The starting design was a 66-residue helical minibinder directed against an Fe-S cluster protein from a Candidatus Magasanikbacteria bacterium.

Target sequence: MDDILYKEYILELHRNPLHKKVVPNAQMEAKEVNTSCGDEISVQIYSNTQGVIEDIGHQGQGCAISQAAVSLLTDFCLGKSVREVVNITDEEMVTMLGIHISYARKNCALLGLKALQHAITNTTI

Starting binder sequence: DEALARFIREMRREDDSPHARRIVEILARIYFRVRRRLGLTDEEERQELAAALKNLFRRIIALFRR

Predicted starting complex, target first:
């Protein structure tokens, strides 16, 4: 039962992604490429003067795991502060999927997180 | 479907945030797809599916309670 549900969960998020869009007037953005599978994800963030994320989105293409992970991540981050979200750990991102993934798939799951972190850190604080 | 309706009510009582609501919507779509593909007509099988979805929801949401 659980293996079927985990597969369907990832496929559903890939089929119906959250926040896959352009963010107008984003102050923070970055793009990451996973050289192992060729996946690419960009993240765009619009925050207010208090550092709260008012709009967030992603673009790109990749495997079902990478797309599902960035959908969940961006939806979680909406309404949070950039300070909070920049500190999300690799393990927390993997846990956010709610499923076990192989070590080989871990880089796919983390691609959107790296793009988000770089979007925040690349912009002069 | 009473198993699904109970699942939705219980999860929204546990966490009614916008993110949690979107997770419940996703899991509800998965419930129907799995029920159809496996031909689950027995009430016990549907309750078992709903119970598995409750466990998945709680695992996903545990991170967001930080």
């Amino acid at each position: 039962m659980d293996d079927i549900l985990y597969k369907e969960y990832i496929l559903e998020l890939h089929r119906n992604p959250l926040h896959k869009k352009v963010v107008p007037n984003a102050q923070m953005e970055a793009k990451e490429v996973n050289t192992s599978c060729g996946d690419e994800i960009s993240v765009q963030i619009y925050s207010n003067t208090q550092g709260v994320i008012e709009d967030i989105g992603h673009q790109g293409q990749g495997c079902a795991i990478s797309q599902a992970a960035v959908s969940l991540l961006t939806d979680f981050c909406l309404g949070k502060s950039v300070r909070e979200v920049v500190n999300i750990t690799d393990e927390e991102m993997v846990t956010m999927l709610g499923i076990h993934i192989s070590y080989a798939r871990k880089n796919c799951a983390l691609l959107g997180l790296k793009a988000l972190q770089h979007a925040i850190t690349n912009t002069t604080i | 479907d009473e198993a699904l309706a109970r699942f939705i009510r219980e999860m929204r009582r546990e966490d009614d945030s916008p993110h949690a609501r979107r997770i419940v919507e996703i899991l509800a779509r998965i419930y129907f797809r799995v029920r159809r593909r496996l031909g689950l007509t027995d009430e016990e099988e549907r309750q078992e599916l709903a119970a598995a979805l409750k466990n998945l929801f709680r695992r996903i949401i545990a991170l967001f309670r930080r």

The binder lay against the target through its second and third helices. On helix 2, His19 and Arg22 engaged target Asp75, Ile26, Leu27 and Ile30 gathered around target Tyr9, and Arg29, Arg33 and Arg37 formed salt bridges along target Glu8 and Glu12. Helix 3 presented a mostly hydrophobic face to target Leu5, Tyr9, Phe76 and Met96. All structures and outcomes described here were computed, and none was measured. Each variant was compared with the parent sequence, meaning the best design up to that point, and all mutations were in the binder.

The first mutation, p.Leu56Asp, was expected to reduce affinity sharply. Leu56, on helix 3, had rested against target Tyr9, whereas the aspartate only grazed target Leu5 and Tyr6. The variant probably both lost a hydrophobic contact and placed a charge where it was poorly solvated.

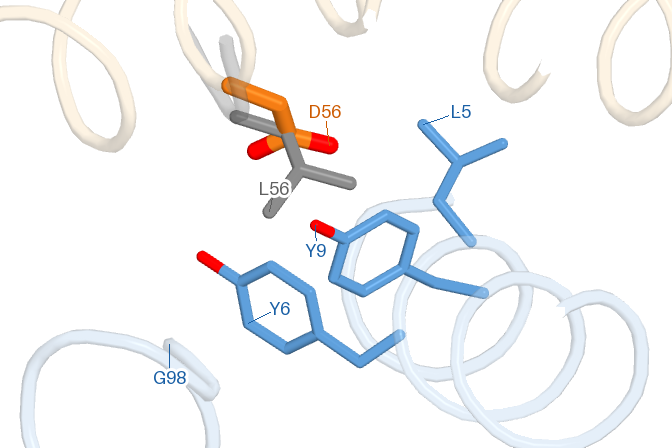
The p.Leu56Asp site with target Leu5, Tyr6, Tyr9 and Gly98, showing the old side chain in gray, the new one in orange and target residues in blue. Here and below, any dashes link polar atoms that lie close in one sampled model; the text follows the consensus of the predictions, so the two can differ.

A turn earlier on that helix, p.Ala52Val was predicted to reduce affinity. Alanine had lightly brushed target Met1, Asp2 and Leu5, while valine packed against Leu5. The added contact did not explain the loss, although valine's weaker preference for helices may have contributed.

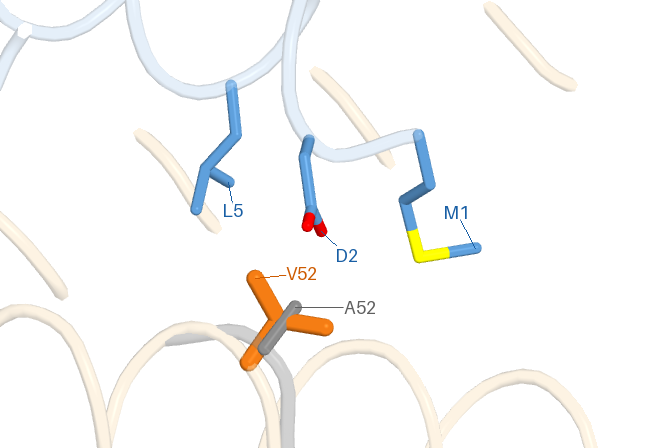
Binder p.Ala52Val beside target Met1, Asp2 and Leu5.

Affinity was also expected to fall with p.Arg22Met. Methionine preserved the contact with target Leu18 but could not replace the salt bridge to target Asp75, and binder His19 lost its packing against target Phe76. The charge at this end of helix 2 appeared to matter.

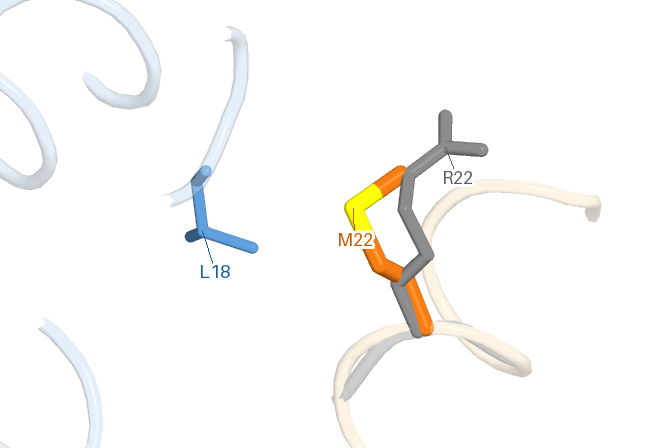
Binder p.Arg22Met near target Leu18, with the old binder superposed on the new pose.

For p.Ile30Lys, the prediction was a large reduction in affinity. Isoleucine had fitted among target Glu8, Tyr9 and Glu12, and no reliable pose was obtained with lysine. Despite the flanking acids, this site probably called for a nonpolar group against the tyrosine ring and the glutamates' methylene groups.

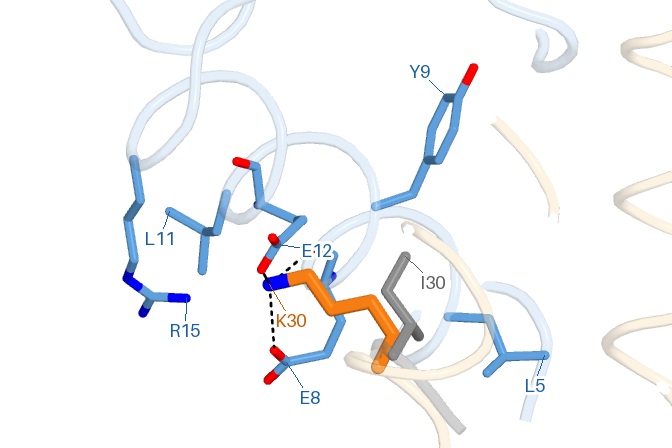
Binder p.Ile30Lys among target Leu5, Glu8, Tyr9, Leu11, Glu12 and Arg15.

Together, p.Arg59Lys and p.Phe64Leu were expected to reduce affinity. Lysine lay against target Tyr6 without the hydrogen bond that arginine had made to the backbone of target Gly98, while residue 64 exchanged target Phe76 for Met96. Either helix 3 mutation could have been responsible.

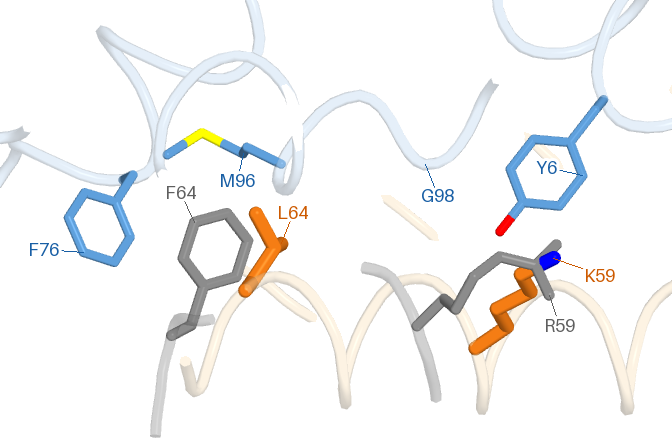
Binder p.Arg59Lys and p.Phe64Leu with target Tyr6, Phe76, Met96 and Gly98.

The pair p.Arg37Leu and p.Ile60Val was expected to enhance affinity, and this variant became the parent sequence. Leu37 gave up the salt bridge to target Glu8 and hardly reached that residue, while Val60 kept the contact with target Tyr9. Binder Val34 and Leu49 gained packing against target Glu8 and Met1, respectively. Smaller side chains may have let the helices settle more favorably, but neither mutation could be credited alone.

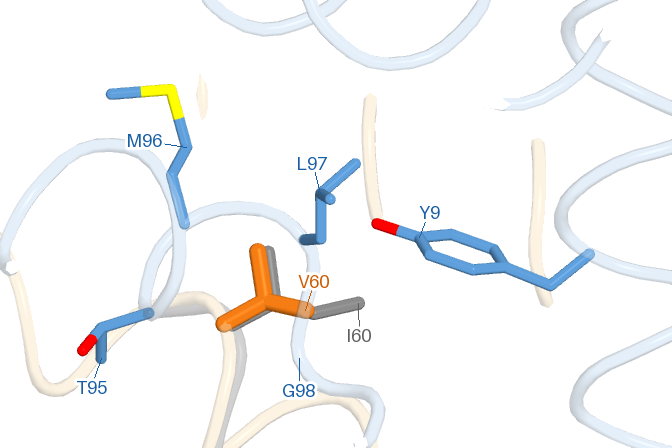
The p.Ile60Val site with target Tyr9, Thr95, Met96, Leu97 and Gly98.

Predicted affinity was essentially unchanged by p.Ile26Val, which was not retained. Valine kept isoleucine's contacts with target Tyr9 and Glu12 and added Leu13, although binder Arg22 lost touch with target Leu18. This central position on helix 2 seemed to tolerate either branched side chain.

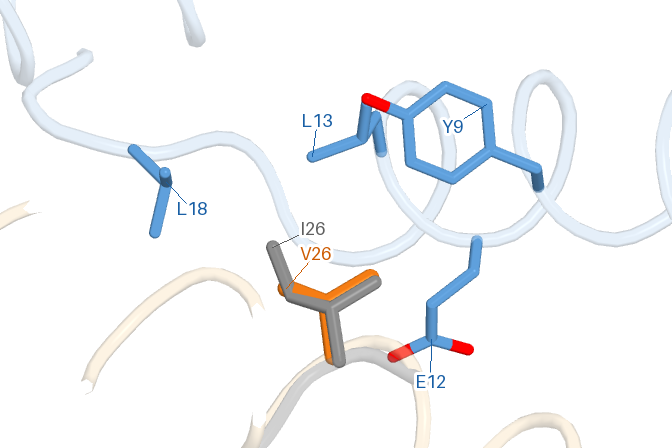
Binder p.Ile26Val facing target Tyr9, Glu12, Leu13 and Leu18.

Combining p.Ile26Asp with p.Arg59Lys was expected to reduce affinity greatly. Asp26 lost contact with target Tyr9 and brought a negative charge close to target Glu12. Lys59 lacked the hydrogen bonds that arginine made to target Tyr6 and Gly98 in the parent sequence. Repulsion at position 26 was a plausible cause, though it was not isolated.

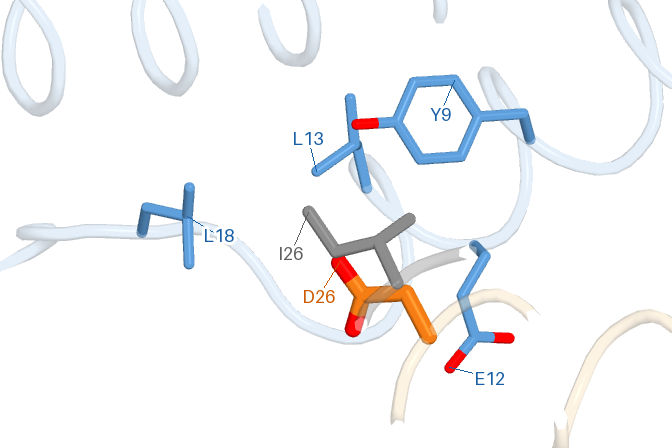
The p.Ile26Asp site with target Tyr9, Glu12, Leu13 and Leu18.

A variant carrying p.Arg59Met and p.Leu63Tyr was expected to leave affinity about the same, and the parent sequence was kept. Methionine lay against target Gly98 without hydrogen bonding, and Tyr63 found no stable partner where leucine had touched target Glu92 and Met96. Unless the mutations offset each other, neither set of original contacts was indispensable.

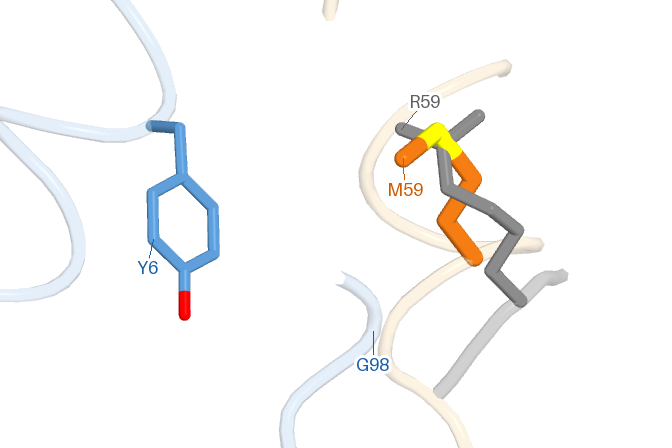
The p.Arg59Met site with target Tyr6 and Gly98.

A steep fall in affinity was predicted for p.His19Tyr with p.Arg22Leu. Tyr19 still met target Phe76 but lost histidine's hydrogen bonds to target Asp75 and the Phe76 backbone. Leu22 touched target Leu18 and Asp75 but could form no salt bridge. The aspartate was thus left without its polar partners on the binder, which probably outweighed the remaining packing.

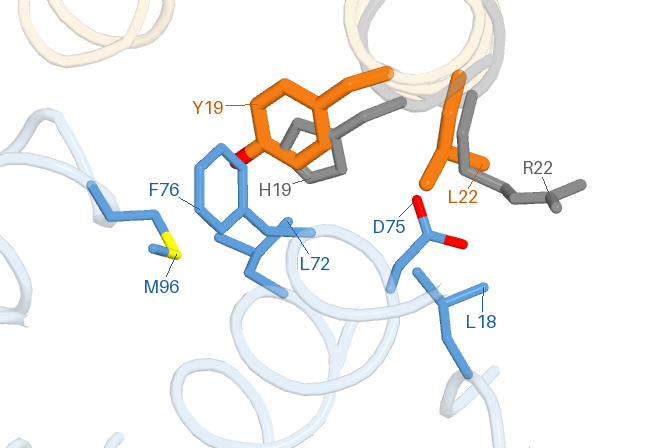
Binder p.His19Tyr and p.Arg22Leu with target Leu18, Leu72, Asp75, Phe76 and Met96.

On its own, p.Arg59Trp was expected to reduce affinity. Tryptophan replaced the hydrogen bonds to target Tyr6 and Gly98 with packing, and binder Leu27, Val34 and Leu49 lost target contacts. Since the methionine variant had tolerated losing the same bonds, the bulk of the rigid ring was perhaps the greater difficulty.

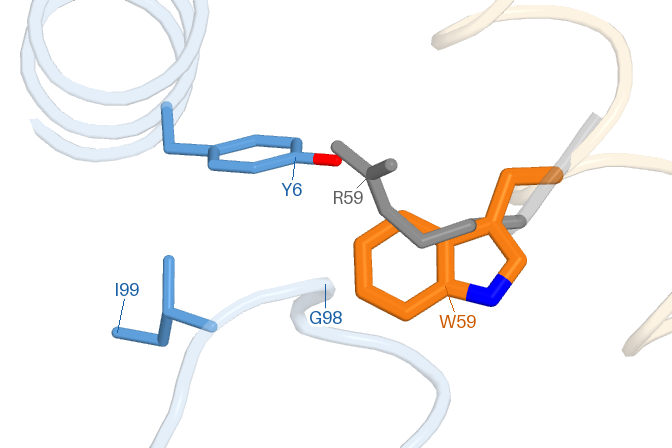
Binder p.Arg59Trp beside target Tyr6, Gly98 and Ile99.

The mutation p.His19Thr was expected to reduce affinity markedly. Threonine still hydrogen bonded to target Asp75, but lost the packing against Asp75 and Phe76 and the bond to the Phe76 backbone. Histidine's value appeared to lie in combining a flat ring with well-placed polar atoms, which neither threonine nor tyrosine had reproduced.

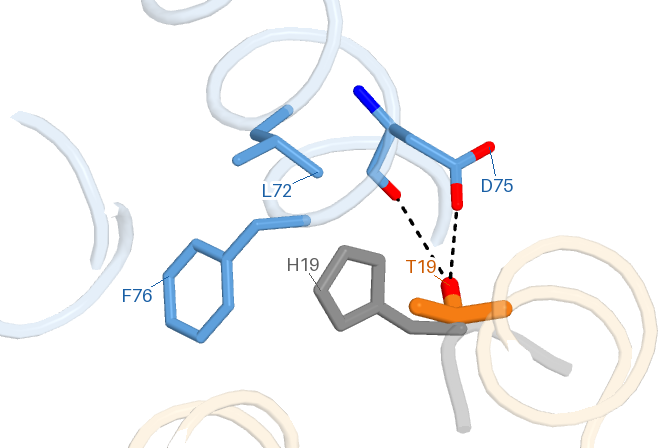
Binder p.His19Thr with target Leu72, Asp75 and Phe76.

Near the end of helix 3, p.Phe64Ser was expected to enhance affinity and was carried into the parent sequence. Phenylalanine had contacted target Phe76 and Met96, and serine kept only Phe76. Binder Leu63 now reached Phe76 too and Leu37 packed against target Glu8, although Arg22 and Ile26 lost some packing. Removing the ring may have relieved crowding, but the contacts gave no clear explanation.

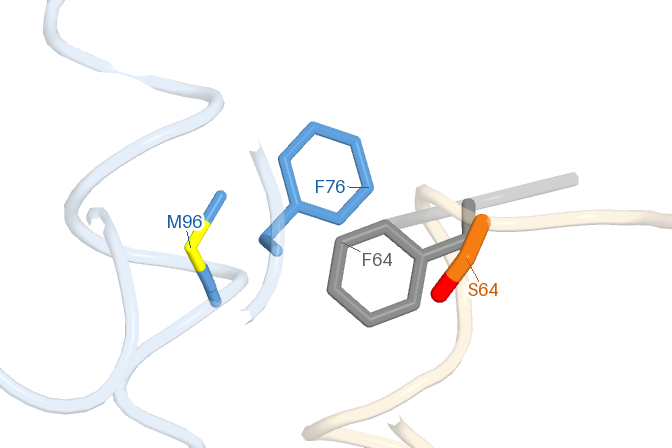
Binder p.Phe64Ser next to target Phe76 and Met96.

In this background, p.Val60Leu was predicted to reduce affinity. Valine had only skimmed target Tyr9, Leu72 and the stretch from Thr95 to Gly98, while leucine pressed against Tyr9 and Leu97. Binder Leu27 and Leu56 lost their contacts with target Tyr9 and Gly98, respectively, suggesting that the larger residue gained packing at its neighbors' expense.

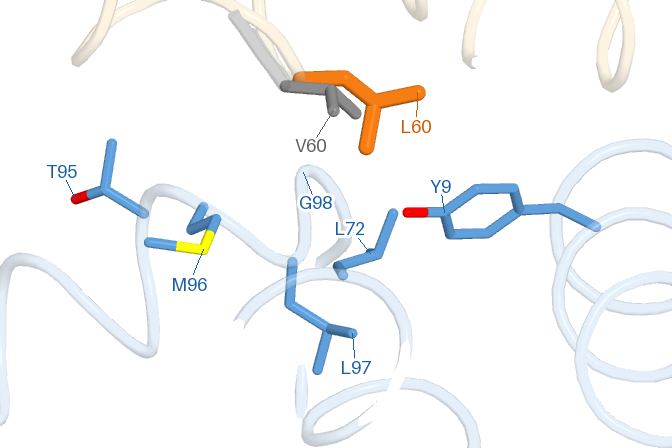
Binder p.Val60Leu among target Tyr9, Leu72, Thr95, Met96, Leu97 and Gly98.

Affinity was expected to rise with p.Ile30Val, which joined the parent sequence. Valine maintained the contacts with target Glu8, Tyr9 and Glu12, and binder Ile26 gained one with target Leu13. Unlike lysine, valine kept the site nonpolar, and its smaller size may have let helix 2 fit more closely.

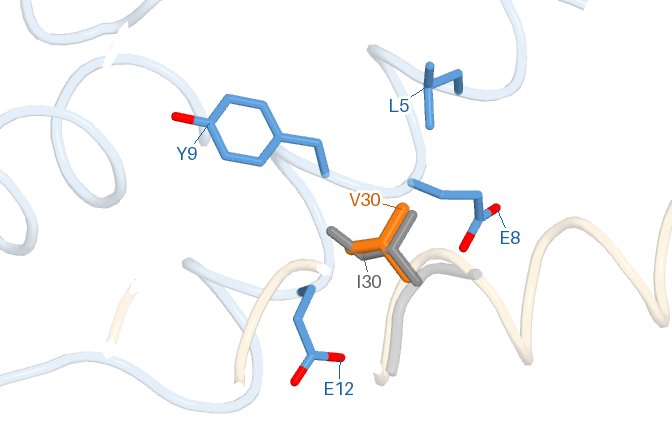
Binder p.Ile30Val with target Leu5, Glu8, Tyr9 and Glu12.

At the adjacent position, p.Arg29His had no appreciable effect on predicted affinity and was not adopted. Histidine still lay against target Glu12 and substituted a hydrogen bond for the salt bridge. A polar partner apparently sufficed there, even without a full positive charge.

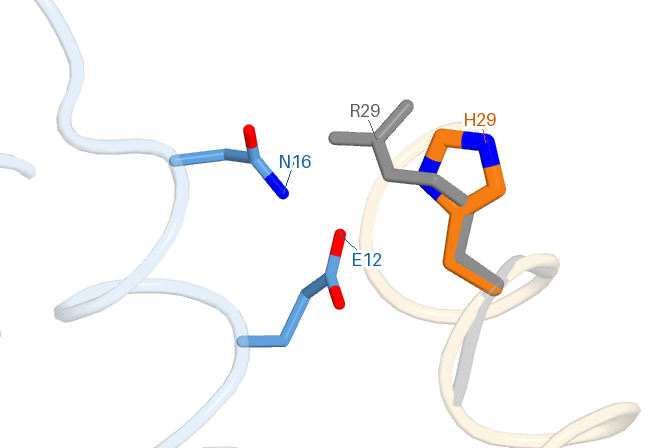
Binder p.Arg29His near target Glu12 and Asn16.

Likewise, p.Leu37Met was expected to leave affinity largely unaltered, so leucine stayed. Both side chains packed against target Glu8 from the far end of helix 2, which seemed to accept either similarly sized nonpolar residue.

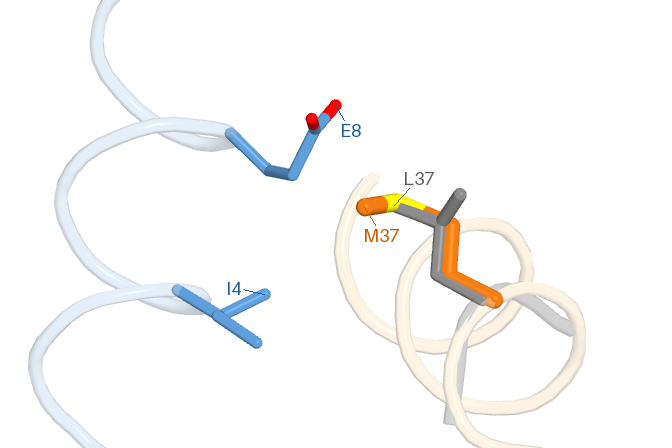
Binder p.Leu37Met beside target Ile4 and Glu8.

The combination of p.Leu53Phe and p.Arg59Lys was expected to reduce affinity. Phenylalanine occupied leucine's place against target Leu5, while binder Val34 lost contact with that residue. Lysine touched target Gly98 but made neither of arginine's hydrogen bonds. Every variant containing Lys59 had been predicted to bind more weakly, but always with a second mutation, so its own contribution remained uncertain.

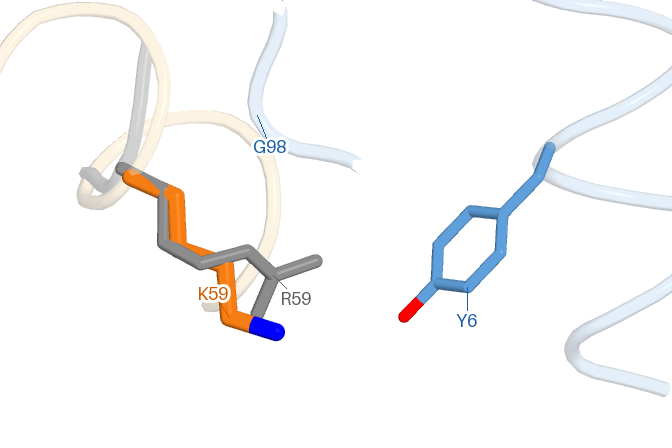
The p.Arg59Lys site with target Tyr6 and Gly98.

With p.Arg22Gln and p.Leu49Ile, affinity was expected to drop substantially. Ile49 preserved the contact with target Met1, but Gln22 lay against target Leu18 and no longer paired with Asp75. The binder shifted, separating His19 from target Phe76 and Leu56 from target Tyr9. The missing salt bridge was the likelier cause, given the earlier result with Met22.

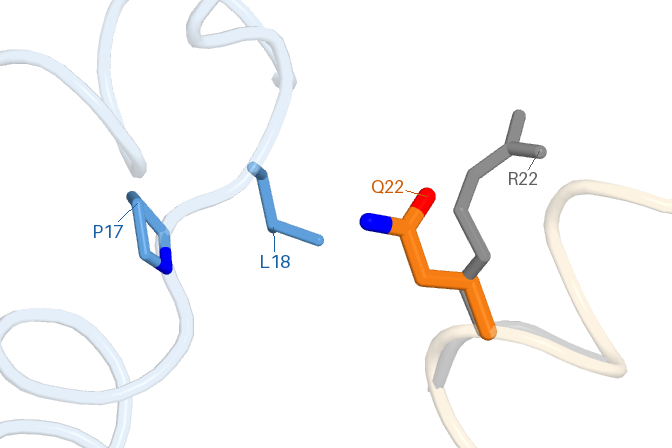
The p.Arg22Gln site near target Pro17 and Leu18, with the old binder superposed on the new pose.

The best design overall carried p.Ile30Val, p.Arg37Leu, p.Ile60Val and p.Phe64Ser. Its interface was modelled with confidence, and its predicted affinity was much higher than that of the starting design.

Final binder sequence: DEALARFIREMRREDDSPHARRIVEILARVYFRVRRLLGLTDEEERQELAAALKNLFRRVIALSRR

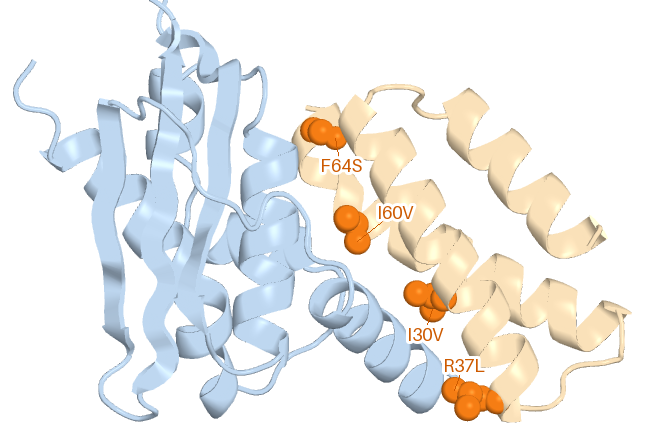
The final complex, with the target in pale blue, the binder in pale orange and the side chains that differ from the start as orange spheres.

Taken together, the predictions favored a binder with a polar anchor at target Asp75 and Phe76, supplied by a histidine at position 19 and a salt-bridging arginine at position 22. Around target Tyr9, they favored compact nonpolar side chains: isoleucine or valine at 26, valine at 30 and 60, and leucine at 56. Target Glu12 was served by either arginine or histidine at 29, and target Glu8 by Arg33 with leucine or methionine at 37. Arg59 offered hydrogen bonds to target Tyr6 and Gly98, though these may have been dispensable, and serine was preferred to phenylalanine at 64.

The changes to avoid, by the same predictions, were disrupting the Asp75 anchor, placing charges in the nonpolar patch around target Tyr9, and adding bulk at binder positions 52, 59 or 60. Extra contacts alone did not raise predicted affinity, and every mutation that was retained made a side chain smaller.